Researcher: The target is a SOS1/NGEF-like PH domain-containing protein from Rhabditomorpha.

Target sequence: MDSFEVAEGDEPSKERYVFLFKNKLMITDKNDRTTPATYTHCATIRLDKYTVTTHALHEDTIILKPKELGLPQFSLKPKDSGTAEYVRKAWLKDIAEEQEAYGKRAF

Starting nanobody, numbered sequentially: EVQLQASGGGLVQAGGSLRLSCAASRSISSLLLMGWYRQAPGKQRELVASIFSDGSTIYPDSVKGRFAISRDNAENTVYLQMNSLKPEDTAVYYCNTEDSARAEFWGQGTQVTVSS

A model of the two together, with the target as the first chain:
């Protein structure tokens, strides 16, 4: 889980906490006032329905392009500029591995 | 493999409460994420609540403040306390889990019906 500036479709970007699970990302908003933390679900991205790439001009930004009409595009920009490239590379690798595993049903 | 047994559904008047239970066939202390989903006729299955092994929780806005998920590792059970129930909460409720190897397991559903 990491925090990102997330834009969904044409909406303004907002700080979100993103979780990677089997074939999905969960986009959440964190409630800072609770221990343990409470999150509000904002969106679920089914990874088999998306192509993952980087922004042509902003290499720290992950772009999730939908394969189907009617699904929104997402952009994920790592929140901490000091670690942004490292976070982006790690997340791209992990998402690619999960997409490949889902397609092959790897064990 | 984890077997999940959901129970506690039933018929309730609007404004009422129900508590769902999801008993696991093995220790849940190692399970990364446990949760509840629901599916009404003609609709897609949607998230209702999730809880991590550290007790962190996730809720959609539609149930936030009305539903509470909890886990009891000693009893290998996850609970969903549903308060202020509305007819729109009528659905079959399913529990699921994901372990550290990202294997996903689903229980059989339990029917919740909220009458007006």
């Amino acid at each position: 889980m990491d925090s990102f500036e997330v834009a969904e479709g044409d909406e303004p970007s907002k700080e979100r906490y993103v979780f990677l699970f089997k074939n999905k990302l969960m986009i959440t908003d964190k409630n800072d006032r609770t221990t343990p933390a409470t999150y509000t679900h904002c969106a679920t991205i089914r990874l088999d329905k998306y192509t993952v790439t980087t922004h042509a001009l902003h290499e720290d930004t992950i772009i999730l392009k939908p394969k189907e009409l009617g699904l929104p595009q997402f952009s994920l920009k790592p929140k901490d500029s000091g670690t942004a490239e490292y976070v982006r590379k790690a997340w791209l690798k992990d998402i690619a591995e999960e997409q490949e595993a889902y397609g092959k049903r790897a064990f | 493999e984890v077997q999940l047994q959901a129970s506690g559904g039933g018929l309730v008047q609007a404004g009422g409460s129900l508590r769902l239970s999801c008993a696991a066939s093995r220790s849940i202390s190692s399970l990364l994420l446990m949760g509840w989903y629901r599916q009404a006729p003609g609709k897609q299955r949607e998230l209702v609540a999730s809880i991590f092994s550290d007790g962190s929780t996730i809720y959609p806005d539609s149930v936030k403040g009305r539903f509470a998920i909890s886990r009891d590792n000693a009893e290998n059970t996850v609970y969903l306390q549903m308060n202020s129930l509305k007819p729109e909460d009528t659905a079959v409720y399913y529990c699921n889990t994901e372990d550290s190897a990202r294997a996903e397991f689903w229980g059989q559903g339990t029917q919740v019906t909220v009458s007006s």

Modeller: All structures and effects here are predicted, and none rests on a binding measurement.

Researcher: The binder's D54, in CDR2, grazes target P36. Is D54A expected to increase affinity?

Modeller: No, a decrease is expected, so the starting design stays. A54 has no steady contact. Binder S56 gains a hydrogen bond to the target's A37 backbone, but T57 loses its own, and Y59 leaves target T38. Aspartate may help shape this loop.

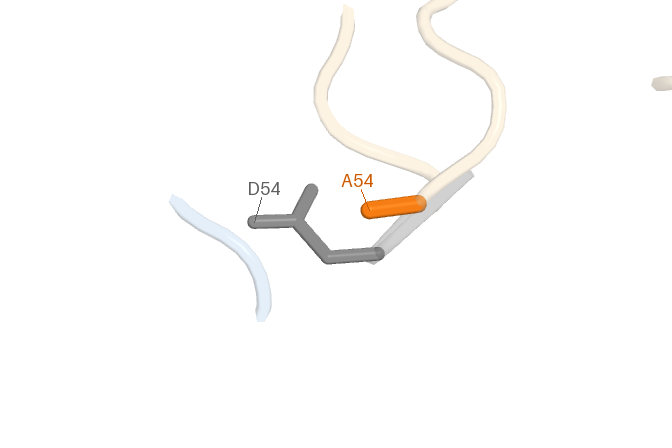
D54A, with no target residue close enough to draw; close-ups show old side chains in gray, new ones in orange and target residues in blue. Throughout, dashed lines are the polar contacts of just the one model drawn; the text follows the consensus of the predictions, so the two can differ.

Researcher: Binder S100, in CDR3, has no steady target contact. Does S100Y undermine what the design already does well?

Modeller: No, it is predicted to build on it and becomes the best design so far. Y100 has no steady contact either, but binder L32, L47 and R102 now pack against target F21, M26 and L20, respectively. The benefit is probably indirect, perhaps through the shape of CDR3.

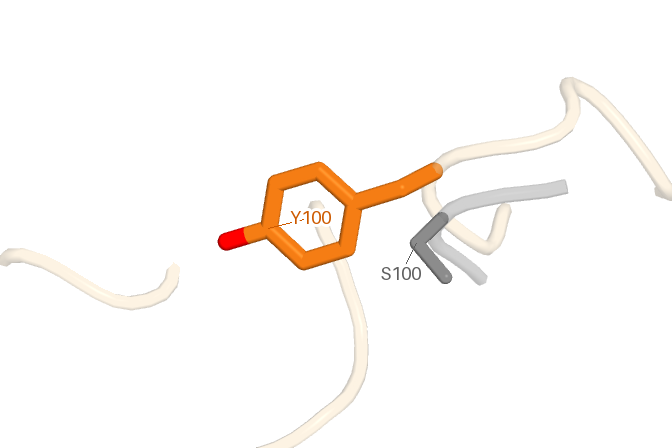
S100Y, with no target residue close enough to draw.

Researcher: Binder L32, in CDR1, rests against target F21. Does L32Q improve binding?

Modeller: No, predicted binding worsens, and we keep leucine. Q32 still meets F21, and binder I58 gains target T28. In this setting, a polar amide may suit the aromatic ring less well.

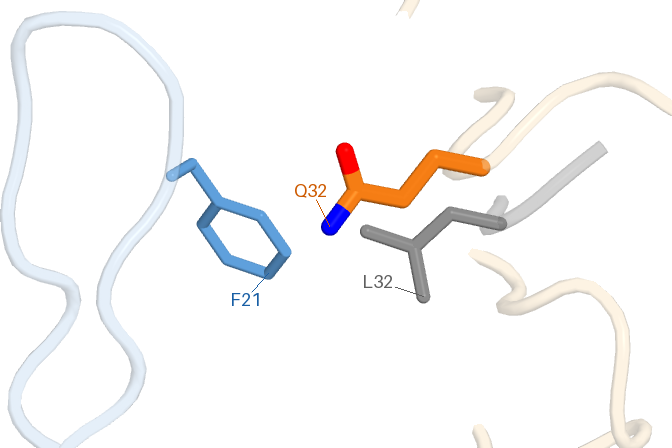
L32Q beside target F21.

Researcher: Binder F52, in CDR2, lies against target F19 and F21. After F52L, does the binder attach better?

Modeller: No, it is predicted to attach far less well, with no reliable pose, so the variant is dropped. This version of the binder may depend on the broad ring to cover those two phenylalanines.

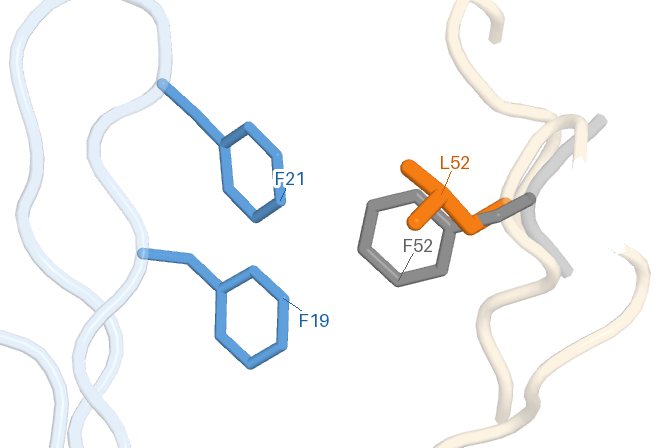
F52L with target F19 and F21.

Researcher: Binder D54 and G55 brush target P36, while the binder's E98, in CDR3, packs against target F21 and K22 and hydrogen-bonds to the K22 backbone. Does a variant with D54I, G55R and E98Y outperform the best design so far?

Modeller: No, it is predicted to underperform badly and is discarded. No dependable pose emerges. Losing the glutamate's hydrogen bond or crowding the CDR2 turn could be responsible, but their effects cannot be separated.

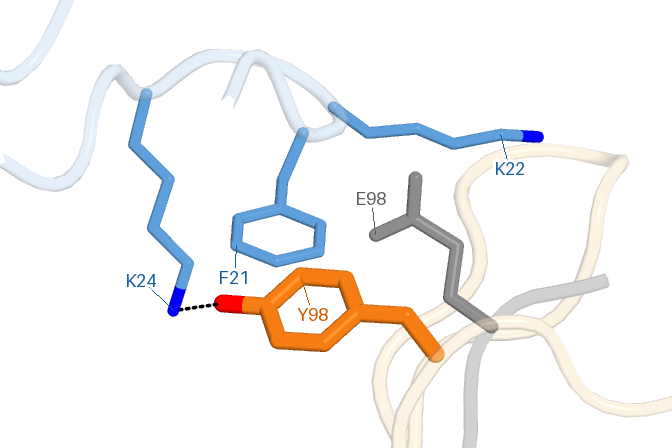
E98Y with target F21, K22 and K24.

Researcher: What happens with S56D, I58K and E98G? In the binder's CDR2, S56 touches target Y39, and I58 touches Y39 and H41. Binder E98 holds target F21 and K22.

Modeller: Predicted binding deteriorates sharply, with no clear placement, and none is kept. Two charges arrive at a largely uncharged patch while E98 loses its side chain; any of these could hurt.

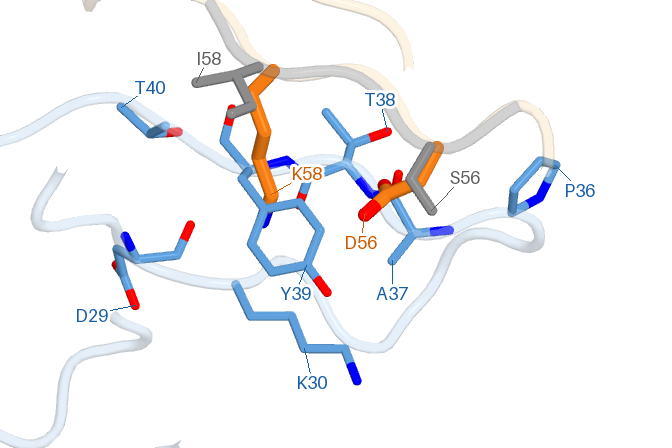
I58K and S56D with target residues including T38, Y39 and T40.

Researcher: Is G55I alone, at the binder glycine that skims target P36, expected to raise affinity?

Modeller: No, a large decrease is expected, so glycine stays. The binder finds no convincing pose. A bulky, branched residue probably fits poorly in this turn.

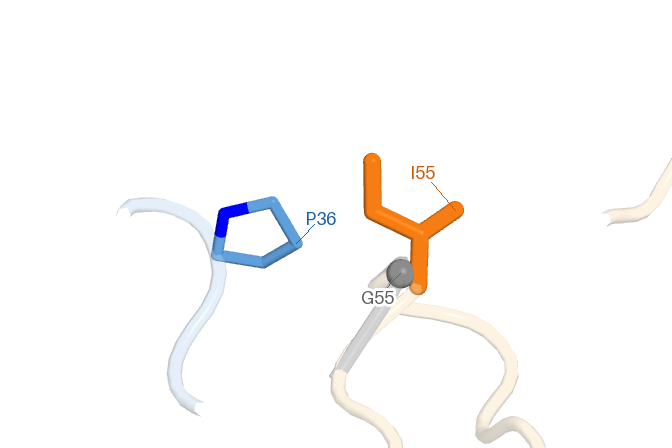
G55I near target P36.

Researcher: Binder L32 contacts target F21, F52 contacts F19 and F21, and A103, in CDR3, has no steady partner. Do L32Q, F52L and A103E together undermine the best design so far?

Modeller: No, they are predicted to improve on it, and all three are carried forward. Q32 lightly touches target L20 and F21, L52 packs against F19 and F21, and binder R102 gains target K22. E103 has no steady contact. L32Q and F52L each hurt alone, so context matters. E103 may favor a different CDR3 arrangement, but it is never tried by itself.

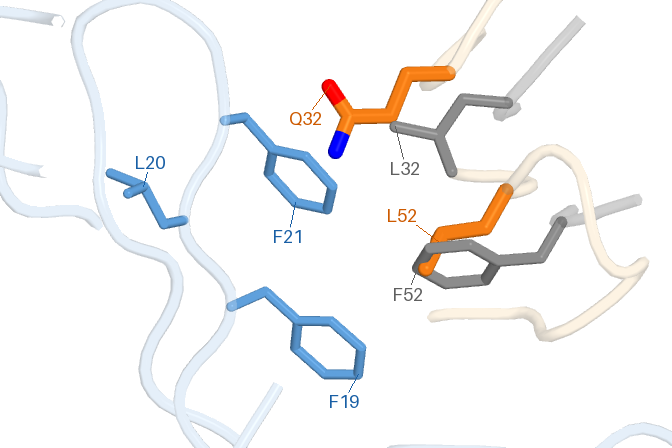
F52L and L32Q with target F19, L20 and F21.

Researcher: Binder L33, in CDR1, sits against target F21, L52 against F19 and F21, and G55 just reaches P36. Do L33F, L52E and G55A improve binding?

Modeller: No, the prediction is roughly neutral, and they are not adopted. F33 keeps F21, E52 retains only F19, and A55 packs against P36. Gains and losses may cancel, though a small side chain at 55 appears tolerable in this combination.

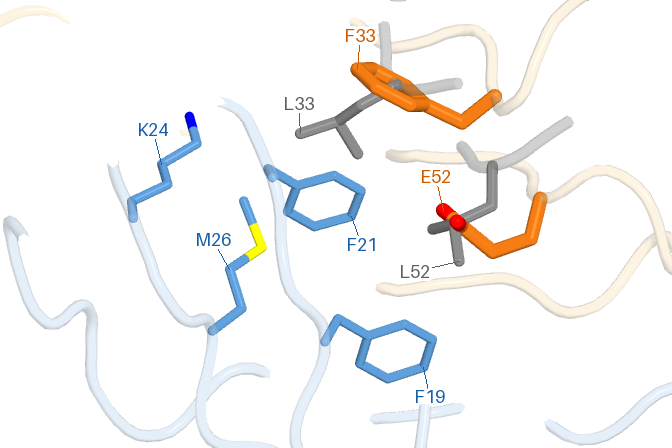
L52E and L33F with target F19, F21, K24 and M26.

Researcher: Binder T57 pairs its backbone with target A37 and Y39 and hydrogen-bonds to T38. Binder I58 contacts target F19, T28, Y39 and H41, and binder E98 now only grazes K22. After T57D, I58L and E98D, does it attach better?

Modeller: No, far less well in the prediction, which yields no trustworthy pose. We leave these out. Threonine and isoleucine favor extended strands, so replacing both may disturb the backbone pairing, although the shorter acid at 98 could also contribute.

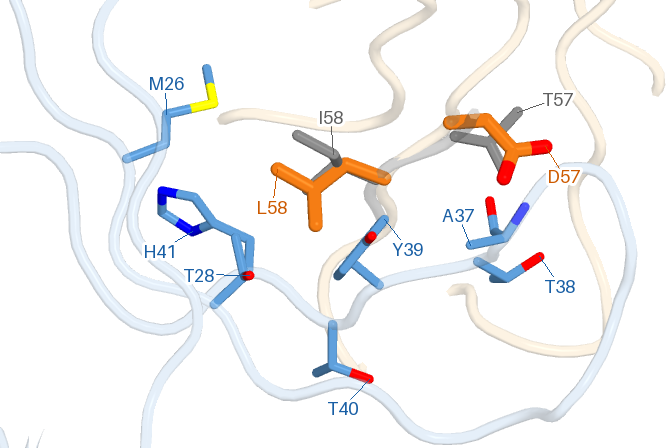
I58L and T57D with target residues including A37, T38, Y39 and H41.

Researcher: Binder L52 covers target F19 and F21. Does L52V outperform the best design so far?

Modeller: No, predicted performance is on par, and leucine remains. V52 only brushes both rings, and binder I58 loses target Y39. Close packing at 52 seems dispensable in this background.

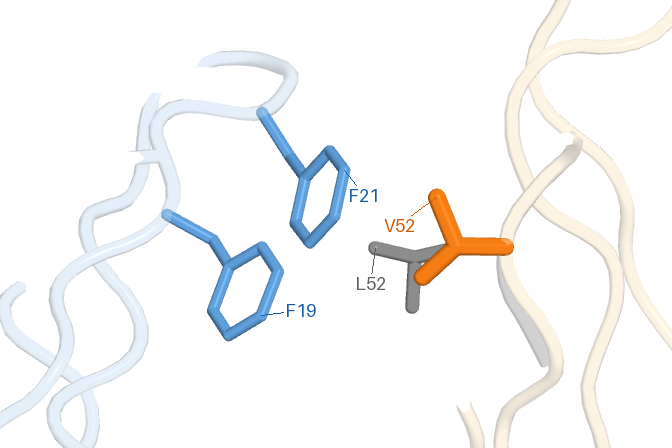
L52V with target F19 and F21.

Researcher: Binder E104, in CDR3, has no steady target contact. What happens with E104R?

Modeller: Predicted binding falls steeply, with no reliable pose, so glutamate is retained. Direct contacts don't explain this. Reversing the charge may repel nearby target lysines such as K24, or unsettle CDR3.

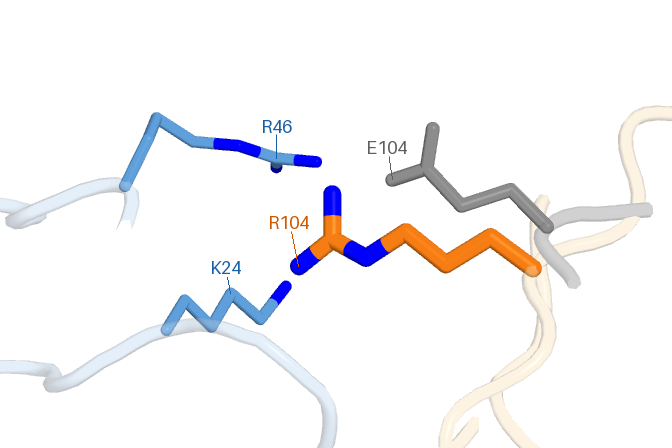
E104R with target K24 and R46.

Researcher: Binder R102 lies against target K22 and forms a salt bridge with the target's E98, on a helix. Is R102Q expected to increase affinity?

Modeller: No, a large decrease is expected, and arginine stays. Q102 makes a backbone hydrogen bond to target R105 in place of those contacts, and binder S56 loses target Y39. A shorter, neutral side chain cannot form the salt bridge, which likely accounts for much of the loss.

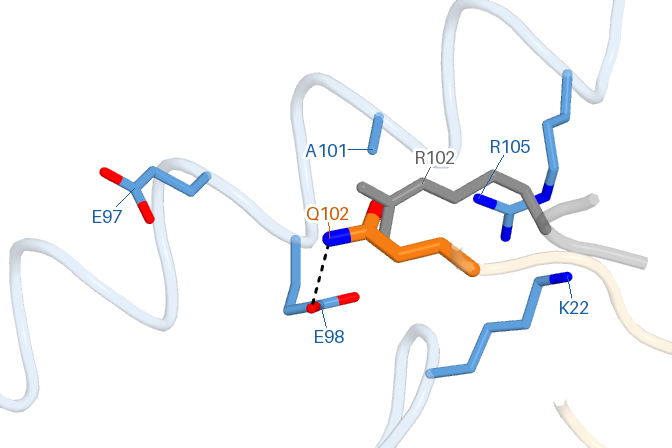
R102Q with target residues including K22, E98 and R105.

Researcher: Binder I58 spans target F19, T28, Y39 and H41. Does I58V undermine the best design so far?

Modeller: Yes, it is predicted to weaken binding and is set aside. V58 keeps Y39 and H41 and picks up M26, but loses F19 and T28. With one carbon fewer, it probably fills the space less completely.

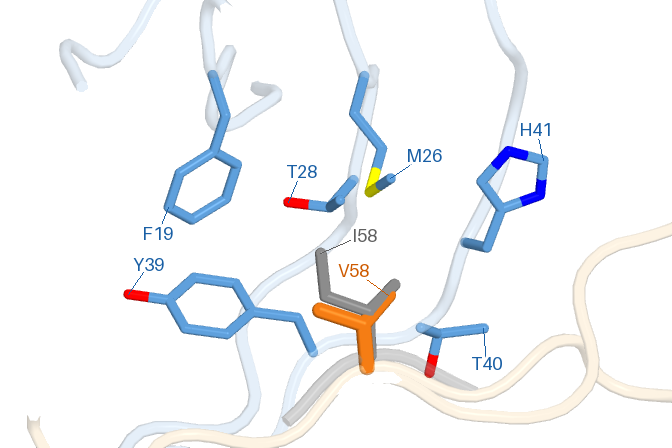
I58V with target residues including F19, M26, T28, Y39 and H41.

Researcher: Binder L33 contacts target F21, S50 in CDR2 grazes M26, and R102 engages the target's K22 and E98. Do L33D, S50A and R102Y improve binding?

Modeller: No, predicted binding is far worse, with no settled pose, and none is carried forward. Losing the salt bridge and putting a charge against F21 are both plausible causes; the share of each mutation is unknown.

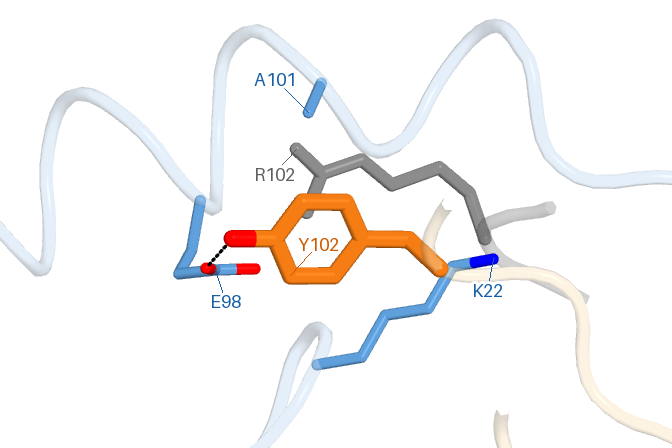
R102Y with target K22, E98 and A101.

Researcher: With I58T, at the binder position that meets target F19, T28, Y39 and H41, does the binder attach better?

Modeller: No, it is predicted to attach far less well and has no credible pose, so isoleucine stays. Threonine is about valine's size but carries a hydroxyl. Its larger penalty suggests this site needs nonpolar character as well as bulk.

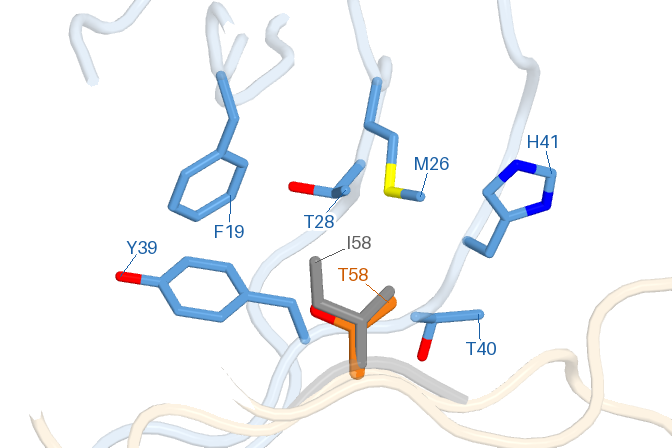
I58T with target residues including F19, T28, Y39 and H41.

Researcher: Binder D99, in CDR3, has no steady target contact. Does D99Q outperform the best design so far?

Modeller: No, it is predicted to underperform and is not kept, even though Q99 gains a backbone hydrogen bond to target K22. That contact doesn't explain the decline; losing a negative charge near the lysine might.

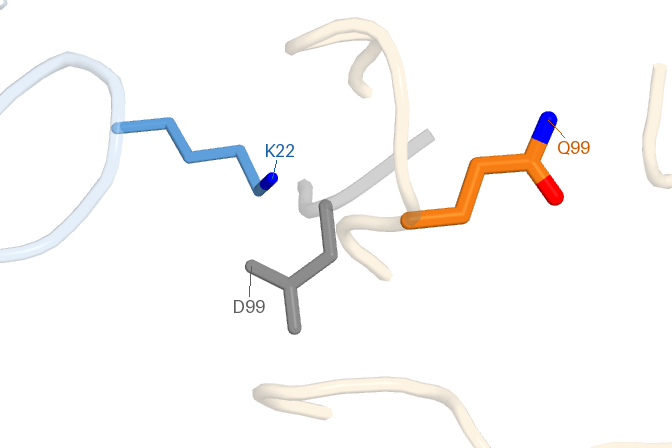
D99Q beside target K22.

Researcher: Binder L31, in CDR1, also lacks a steady target contact. What happens with L31F?

Modeller: Predicted binding improves, making this the best design so far. F31 has no steady contact either, so the contacts offer no explanation. The ring might support the loop that presents binder Q32 and L33.

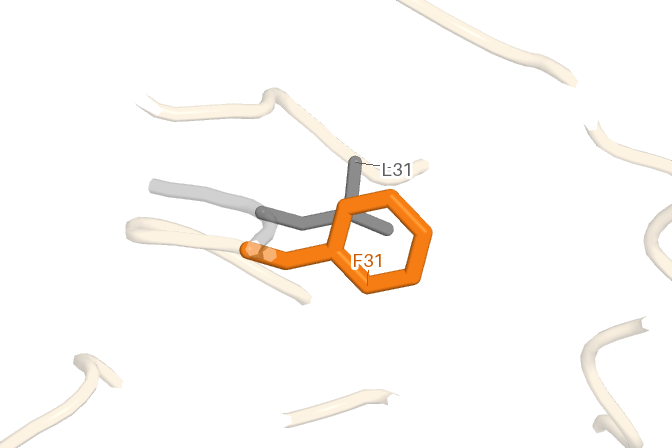
L31F, with no target residue close enough to draw.

Researcher: Which design is best overall?

Modeller: The one carrying L31F, L32Q, F52L, S100Y and A103E. It is predicted to bind far better than the start, with a confidently modelled interface.

Its sequence is: EVQLQASGGGLVQAGGSLRLSCAASRSISSFQLMGWYRQAPGKQRELVASILSDGSTIYPDSVKGRFAISRDNAENTVYLQMNSLKPEDTAVYYCNTEDYAREEFWGQGTQVTVSS

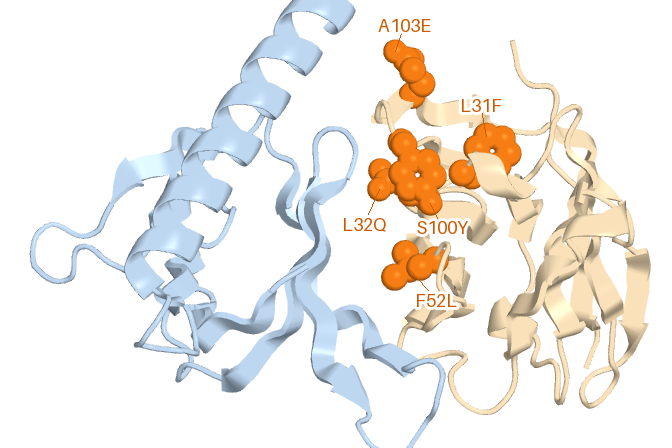
The final complex, with the target pale blue, the binder pale orange and side chains that differ from the start as orange spheres.

Researcher: What does this target want from a binder?

Modeller: The predictions favor a CDR2 strand whose T57 and Y59 pair backbones with target A37, Y39 and H41. Beside it, binder 58 needs a large nonpolar side chain, with isoleucine the best tried. Binder Q32, L33 and L52 cover the target's F19 and F21 patch, where the preferred side chains depend on context. From the framework, Y37 and K64 hydrogen-bond to target K24 and T40, and L47 meets H41.

In CDR3, the predictions favor arginine at 102 for the salt bridge to the target's E98, and acids at binder 98, 99 and 104 around target K22, though 98 is only changed in combinations. Aromatics at 31 and 100 appear to help indirectly. They disfavor alanine at 54, bulk at 55, a smaller or polar residue at 58, loss of the charge at 102, and a positive charge at 104.